# Shaping a nanobody against a Knr4/Smi1-like protein

The nanobody covers a surface made mostly of loops, mixing aromatic and aliphatic side chains with several acidic ones, on a Knr4/Smi1-like domain-containing protein from Shewanella. All structures and binding effects here are computed, not measured.

Target sequence: MDMVNEMIAQMSSYWSTPKVAIHRGAEIPFKLRCSFFDGVEEYRLSGITANLPLEAKEFYLATDGATLFKDDKYGQWGLKIYCLDEIADATNRYQSERISDALEGDLIIGEFVGDSDYLLLRCNLKSADFGSVVIVSAIDSRIDWDVVAADLGIFLRKFNSFQGDKYWEIT

Starting nanobody: QVQLQESGGGLVQPGGSLRLSCAASGFPIIFNLMRWYRQAPGEEREFVAFIKGLGGKTNYADSVKGRFTISRDNGKNTLYLQMNSLKPEDTAVYFCVASRGAGKQSWGQGTQVTVSS

Predicted structure:
């Protein structure tokens, strides 16, 4: 089982019902939950981009989007990973909003509900950063954005191990 | 119903201090990116400061760095802007803004700050 499917299985096993989470040594004041969906058929993957990294293919074959570590009371925290049909519109909005920051191969695959950050996947085969996961900061220019994982599988493992905390923001 | 209510504005002499408050209702601010913006007459809205949810990372516009402090009290569900060493250039309506996800924002009505001798 690849790391993406392993992480989906682990999150589905534990976080399918709301649970207490510890962020930075303290209980946060709300319980968190992960939700997953049916996977897409393989033929639909070619409609997103010519250069989708393997880990993203594995993810969408397993689940068409997800809500990760969503708070159980207000629905105002967590990571929404977009379903396939949402990615093109999200990427186009990002490109128009962030003209000076956007690069070829940027694919917006999610958003952090509580703040205005996005989850970005690097999809340029000619770039050394192909497959890496980047956080689009709502306030900072690209030079200050965090590269948070080498691939989506590693991102899911780290994000799960920190119980949905933004581990790249911990000093 | 989501609401943001600013208070604490007023008239102050140069070099003085004010503390702005923004009381939030309808949602807990602990999760949200919270910001202060300001707008002087005839000017575009200008970013002043932000504080991120959980963890509380902050940043400031260069024009206010070292003089203004953004903070929040999660127990009172209130955002603050402590403004010290005020200058005439700080005269503006100050707005509290909450990020709401999916490109949505909630804005307060603003509070007037006037720095004049």
């Amino acid at each position: 089982m690849d790391m993406v499917n392993e992480m989906i299985a682990q999150m589905s096993s534990y976080w399918s019902t709301p649970k207490v989470a510890i962020h930075r040594g303290a209980e946060i004041p709300f319980k968190l939950r992960c939700s997953f969906f049916d996977g897409v058929e393989e033929y639909r993957l070619s409609g997103i981009t010519a250069n989708l990294p393997l880990e993203a293919k594995e993810f969408y074959l397993a689940t068409d989007g997800a809500t990760l570590f969503k708070d159980d009371k207000y629905g105002q925290w967590g990571l929404k990973i977009y379903c396939l049909d949402e990615i093109a519109d999200a990427t186009n909005r990002y490109q128009s909003e962030r003209i000076s920051d956007a690069l070829e191969g940027d694919l917006i695959i999610g958003e952090f509900v509580g703040d205005s950050d996005y989850l970005l996947l690097r999809c340029n085969l000619k770039s050394a950063d192909f497959g890496s996961v980047v956080i689009v900061s709502a306030i900072d220019s690209r030079i200050d954005w965090d590269v948070v994982a080498a691939d989506l599988g590693i991102f899911l493992r780290k994000f799960n191990s920190f119980q949905g905390d933004k581990y790249w923001e911990i000093t | 119903q989501v609401q943001l209510q600013e208070s604490g504005g007023g008239l102050v002499q140069p070099g003085g201090s004010l503390r702005l408050s923004c009381a939030a209702s309808g949602f807990p601010i602990i999760f949200n990116l919270m910001r202060w913006y300001r707008q002087a007459p005839g000017e575009e809205r200008e970013f002043v400061a932000f504080i991120k949810g959980l963890g509380g990372k902050t940043n400031y516009a260069d024009s206010v760095k070292g003089r203004f402090t953004i903070s929040r009290d999660n127990g009172k569900n209130t955002l603050y802007l402590q403004m010290n060493s005020l200058k005439p250039e700080d005269t503006a309506v100050y707005f509290c803004v909450a990020s709401r996800g999916a490109g949505k924002q909630s804005w307060g009505q603003g509070t007037q700050v006037t720095v004049s001798s």

Numbering runs sequentially along each chain, and residues belong to the binder unless labelled as the target's. Each design is built on and compared with the baseline, the best design so far.

## Design 1

Q: Leu54 in CDR2 rests against target Trp77. What follows from changing Leu54 to Thr?

A: Predicted affinity holds about level, and the baseline stays. Thr54 meets target Arg24 and hydrogen-bonds to target Glu169, perhaps an even trade for the aromatic contact.

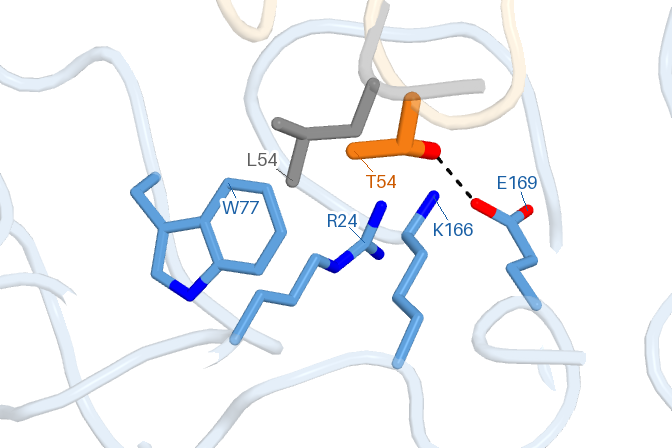
Leu54 to Thr, overlaid with the old side chain gray, the new orange, and target Arg24, Trp77, Lys166 and Glu169 blue. Only one of the repeated predictions is pictured each time, with dashes for its possible hydrogen bonds; the text counts only contacts that most of the models share.

## Design 2

Q: Asn32 in CDR1 grazes target Gln76 and Gly114. How does Asn32 to Pro fare?

A: The change is predicted to diminish binding and is dropped. No reliable pose emerges; proline may restrict the loop's backbone unfavorably.

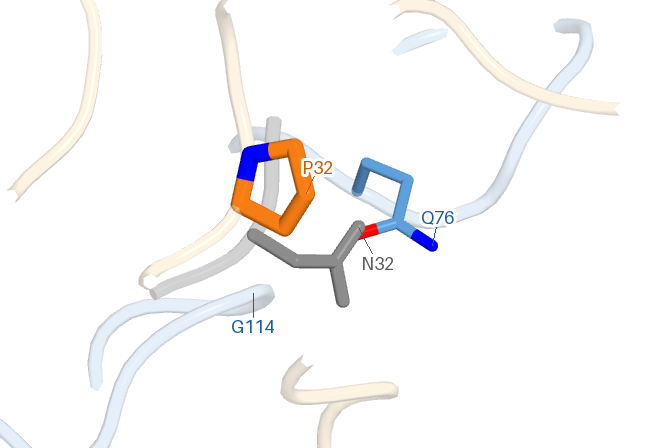
Asn32 to Pro, with target Gln76 and Gly114.

## Design 3

Q: Ala102 in CDR3 just reaches target Glu111. What does Ala102 to Pro do?

A: Predicted affinity rises, and Pro102 joins the baseline. Its ring lies against target Glu111, Ser116 and Tyr118, probably filling space while steadying the loop.

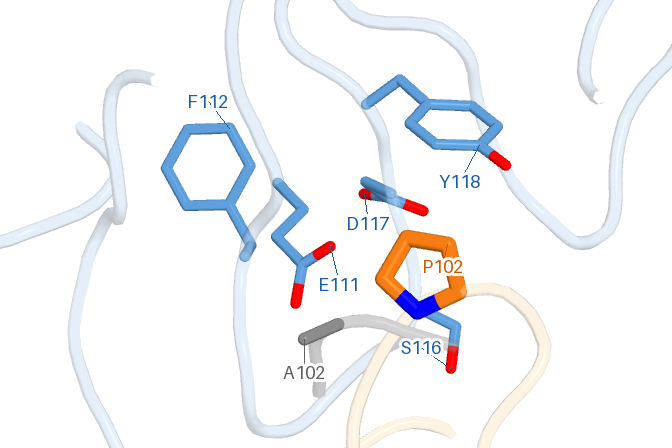
Ala102 to Pro, overlaid near target Glu111, Ser116 and Tyr118.

## Design 4

Q: Lys57 in CDR2 forms a salt bridge with target Asp140. Does Lys57 to Arg matter?

A: It is predicted to boost binding and is kept. The same bridge remains, so the contacts do not explain the gain, though arginine's broader charged group may pair better with aspartate.

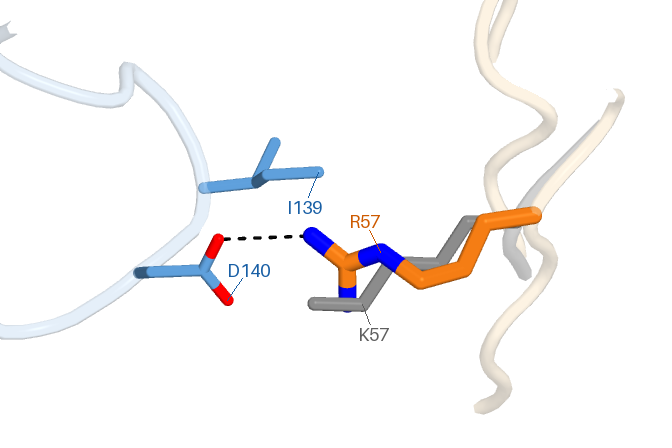
Lys57 to Arg, with target Ile139 and Asp140.

## Design 5

Q: Ser99 in CDR3 sits against target Asp115. What about Ser99 to Ile?

A: Predicted affinity falls sharply, so serine stays. Ile99 still touches target Asp115, but Lys104 loses its salt bridge to target Glu111. The branched bulk may displace CDR3.

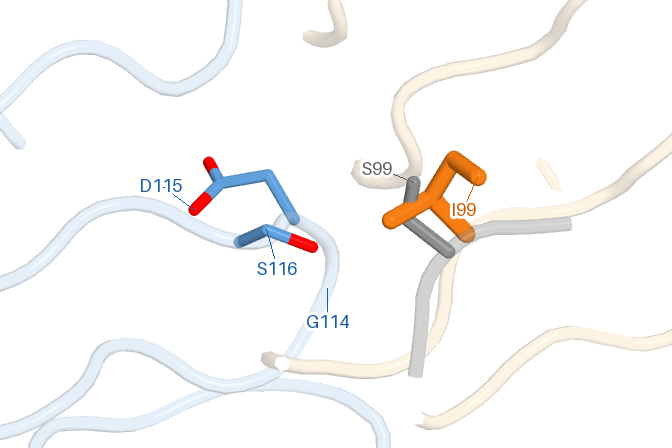
Ser99 to Ile, with target Gly114, Asp115 and Ser116.

## Design 6

Q: Leu33 in CDR1 touches target Asp115 and Ile139 and shares a backbone hydrogen bond with target Gly114. How does Leu33 to Asp compare?

A: Predicted affinity falls, and leucine remains. Asp33 keeps the backbone bond but leaves target Ile139 and brings negative charge near target Asp115 and Asp117. Lost packing and repulsion probably outweigh the hydrogen bonds gained.

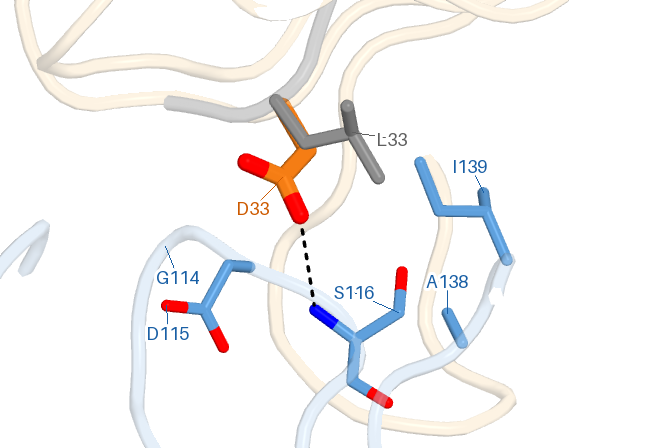
Leu33 to Asp, with target Gly114, Asp115 and Ile139.

## Design 7

Q: The backbone of Gly101 in CDR3 hydrogen-bonds to target Ser116. What comes of Gly101 to Leu?

A: It is predicted to diminish binding greatly and is discarded. Leu101 loses that bond and only brushes target Gly75 and Val113, while Lys104 no longer bridges to target Glu111. Glycine likely permits a closer backbone approach.

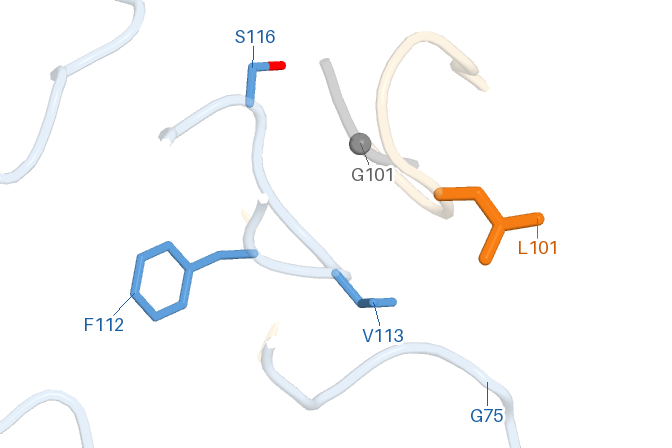
Gly101 to Leu, with target Gly75, Val113 and Ser116.

## Design 8

Q: Pro102 contacts target Glu111, Ser116 and Tyr118. What happens with Pro102 to Arg?

A: Predicted affinity falls steeply, leaving the baseline unchanged. There is no dependable pose, but proline's compact shape may matter more than a positive charge near target Glu111.

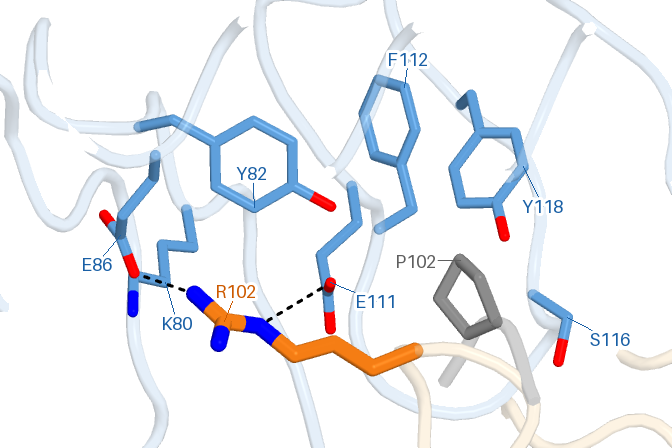
Pro102 to Arg, with target Glu111, Ser116 and Tyr118.

## Design 9

Q: Phe31 in CDR1 touches target Ile28, Pro29, Phe30 and Trp77. Lys52 in CDR2 bridges to target Asp117 and Glu169, Arg57 pairs with target Asp140, and Gly101 bonds to target Ser116. What if Phe31 to Tyr, Lys52 to Arg, Arg57 to Val and Gly101 to Leu come together?

A: Predicted affinity falls far, and none is kept. The pose is uncertain. Leu101 is damaging alone and Val57 cannot form a salt bridge, so both are plausible contributors.

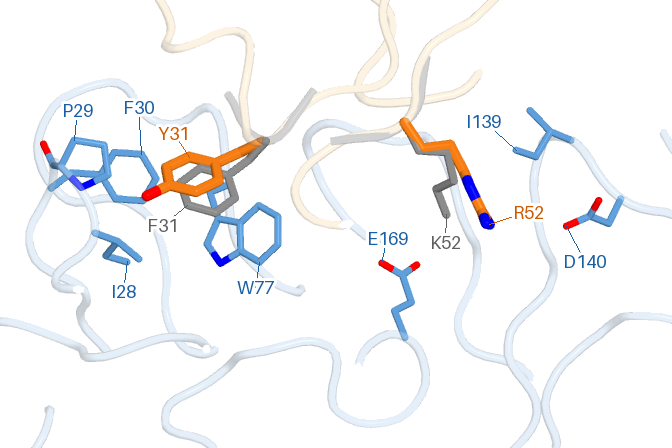
Phe31 to Tyr and Lys52 to Arg, laid onto the earlier pose near target Phe30, Trp77 and Glu169.

## Design 10

Q: Pro28 in CDR1 leans on target Phe30 and Tyr74. Where does Pro28 to Ile lead?

A: The change is predicted to boost binding and enters the baseline. The binder's Ile28 retains both contacts, adds target Pro29, and hydrogen-bonds through its backbone to target Gln76. Wider nonpolar contact and a backbone NH, which proline lacks, may both help. Asn32 also replaces Arg100 in bonding to target Gln76.

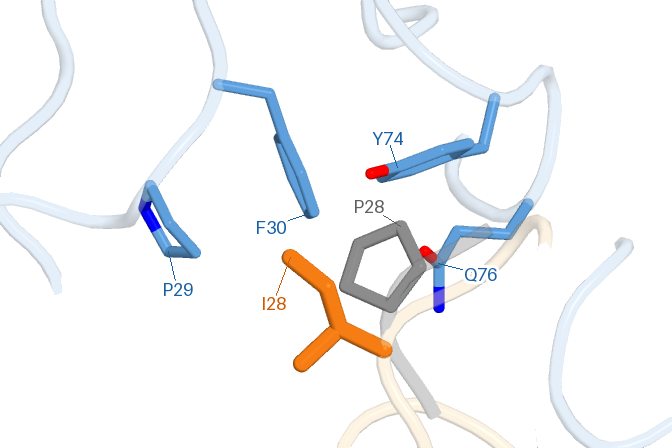
Pro28 to Ile, with target Pro29, Phe30, Tyr74 and Gln76.

## Design 11

Q: Leu33 still contacts target Gly114, Asp115 and Ile139. How does Leu33 to Asp fare on this baseline?

A: Again predicted affinity falls, and the change is dropped. Asp33 sits near target Asp115 and Asp117 without reaching target Ile139, suggesting the same penalties. Gly101 also loses its backbone bonds to target Val113 and Ser116.

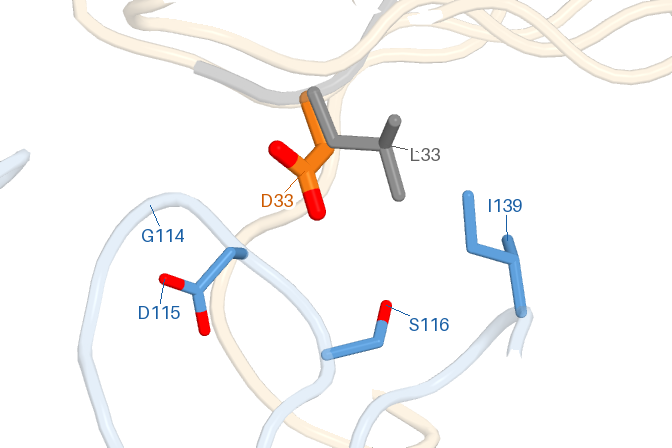
Leu33 to Asp, with target Asp115, Ser116 and Ile139.

## Design 12

Q: Phe31 nestles among target Ile28, Pro29, Phe30 and Trp77. What does Phe31 to Tyr do alone?

A: Predicted affinity scarcely moves, so the baseline stands. Tyr31 keeps all those partners except target Ile28, suggesting that either aromatic ring serves.

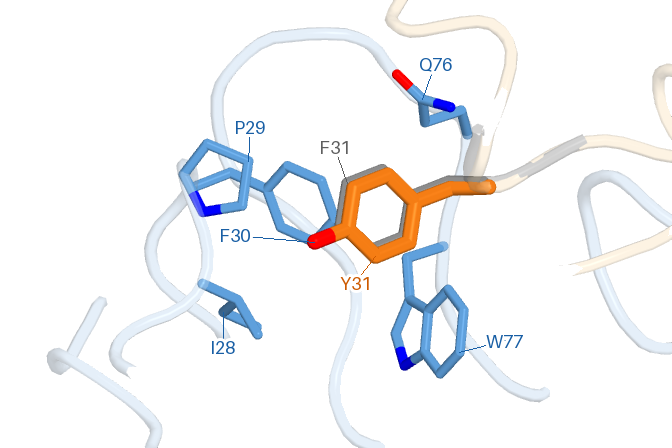
Phe31 to Tyr, with target Ile28, Pro29, Phe30 and Trp77.

## Design 13

Q: Ser99 lies against target Asp115. Does Ser99 to Ala make a difference?

A: Predicted binding is about the same, and serine stays. Alanine preserves the contact. Given the isoleucine result, small size seems more important than the hydroxyl.

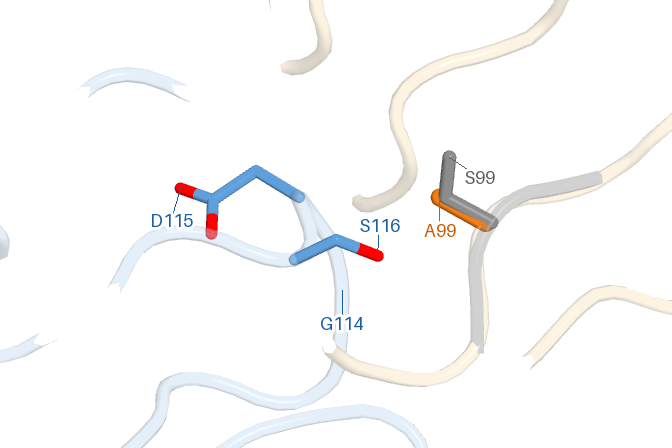
Ser99 to Ala, with target Gly114, Asp115 and Ser116.

## Design 14

Q: Arg100 in CDR3 skims target Tyr74, Gly75, Gln76, Val113 and Ser116. What about Arg100 to Lys?

A: The baseline holds, with predicted affinity essentially unchanged. Lys100 grazes only target Val113 and Ser116; such light contacts probably contribute little.

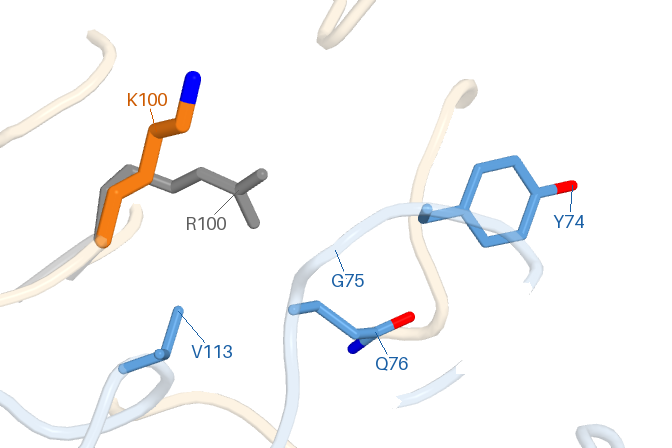
Arg100 to Lys, with target Tyr74, Gly75, Gln76 and Val113.

## Design 15

Q: Leu33 spans target Asp115 and Ile139 while bonding to target Gly114. What results from Leu33 to Thr?

A: It is predicted to diminish binding and is set aside. Thr33 keeps target Gly114 and Asp115 but misses target Ile139. Since threonine is neutral, lost nonpolar reach appears costly even without repulsion.

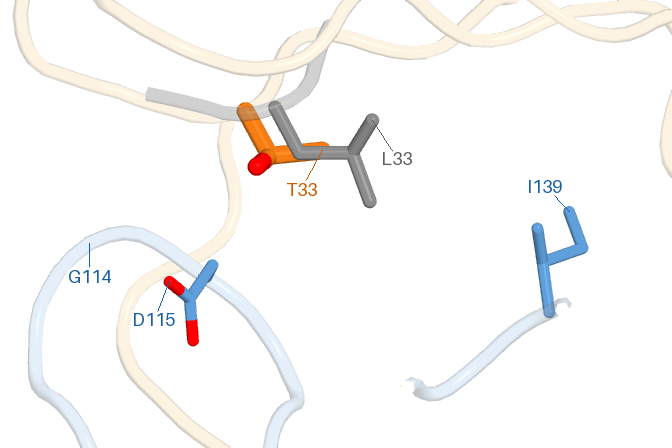
Leu33 to Thr, with target Gly114, Asp115 and Ile139.

## Design 16

Q: Gly26 in CDR1 brushes target Tyr74, Phe31 occupies the patch around target Trp77, Gly53 in CDR2 has no consistent partner, and Ser99 touches target Asp115. How do Gly26 to Lys, Phe31 to Tyr, Gly53 to Ser and Ser99 to Ala combine?

A: Predicted affinity rises, and all four enter the baseline. Lys26 lies along target Tyr74, and Ser53 hydrogen-bonds to target Asp115 through both backbone and side chain. Tyr31 keeps most of its patch, while Ala99 makes only glancing contacts. Those two are neutral alone, which points toward Lys26 or Ser53, but neither is tested separately.

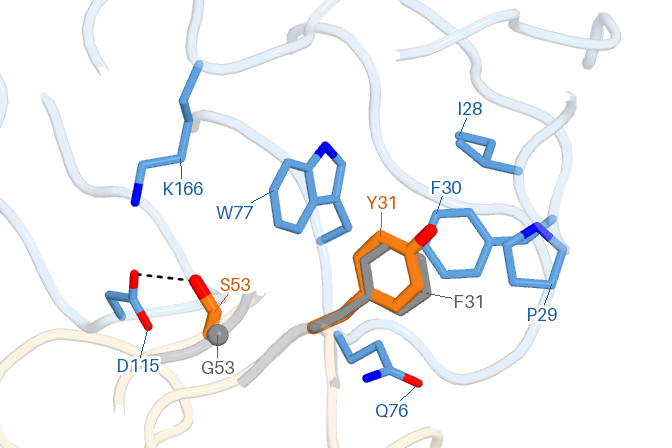
Phe31 to Tyr and Gly53 to Ser, with target Pro29, Phe30, Trp77 and Asp115.

## Design 17

Q: Lys26 touches target Tyr74, Leu33 and CDR2's Phe50 meet target Ile139, and Leu54 contacts target Arg24 and Trp77. How do Lys26 to Tyr, Leu33 to Gln, Phe50 to Val and Leu54 to Ile combine?

A: Together they are predicted to diminish binding, and none is kept. Tyr26 hardly reaches target Tyr74, and Ile54 loses target Trp77. Gln33 hydrogen-bonds to target Asp115 and Ser116 but leaves target Ile139, which Val50 still touches. Reduced packing may be responsible, though no single change can be blamed.

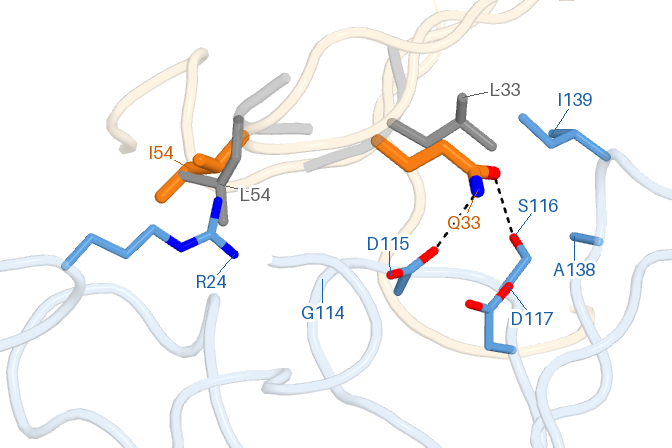
Leu33 to Gln and Leu54 to Ile, with target Arg24, Asp115, Ser116 and Ile139.

## What this target wants

Design 16 is the best overall, with a confidently modelled interface and predicted affinity far above the start. It carries Lys26, Ile28, Tyr31, Ser53, Arg57, Ala99 and Pro102.

Final nanobody: QVQLQESGGGLVQPGGSLRLSCAASKFIIIYNLMRWYRQAPGEEREFVAFIKSLGGRTNYADSVKGRFTISRDNGKNTLYLQMNSLKPEDTAVYFCVAARGPGKQSWGQGTQVTVSS

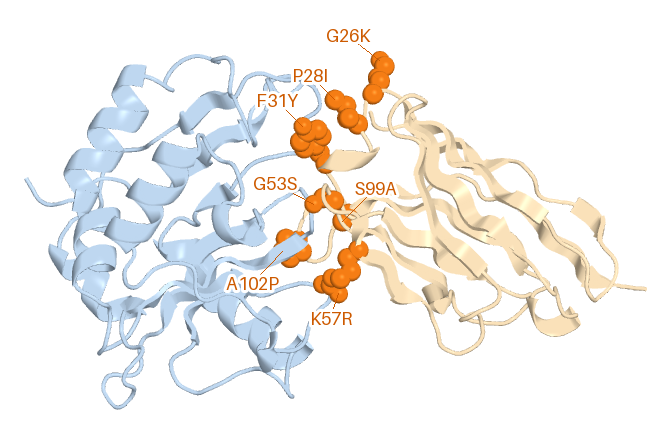
The final complex, target pale blue and binder pale orange, with side chains that differ from the start as orange spheres.

The predictions favor isoleucine at binder position 28 and an aromatic ring at 31, together covering target Pro29, Phe30, Tyr74 and Trp77. Leu33 supplies nonpolar reach to target Ile139 and a backbone bond to target Gly114. The target's acids take positive or hydrogen-bonding partners: Arg57 for target Asp140, Lys52 for target Asp115 and Glu169, Ser53 for target Asp115, and Lys104 for target Glu111.

In CDR3, the predictions favor a small residue at 99, glycine at 101 and proline at 102, with either arginine or lysine at 100. They disfavor bulk at 99 or 101, arginine at 102, proline at 32, and short polar or acidic side chains at 33.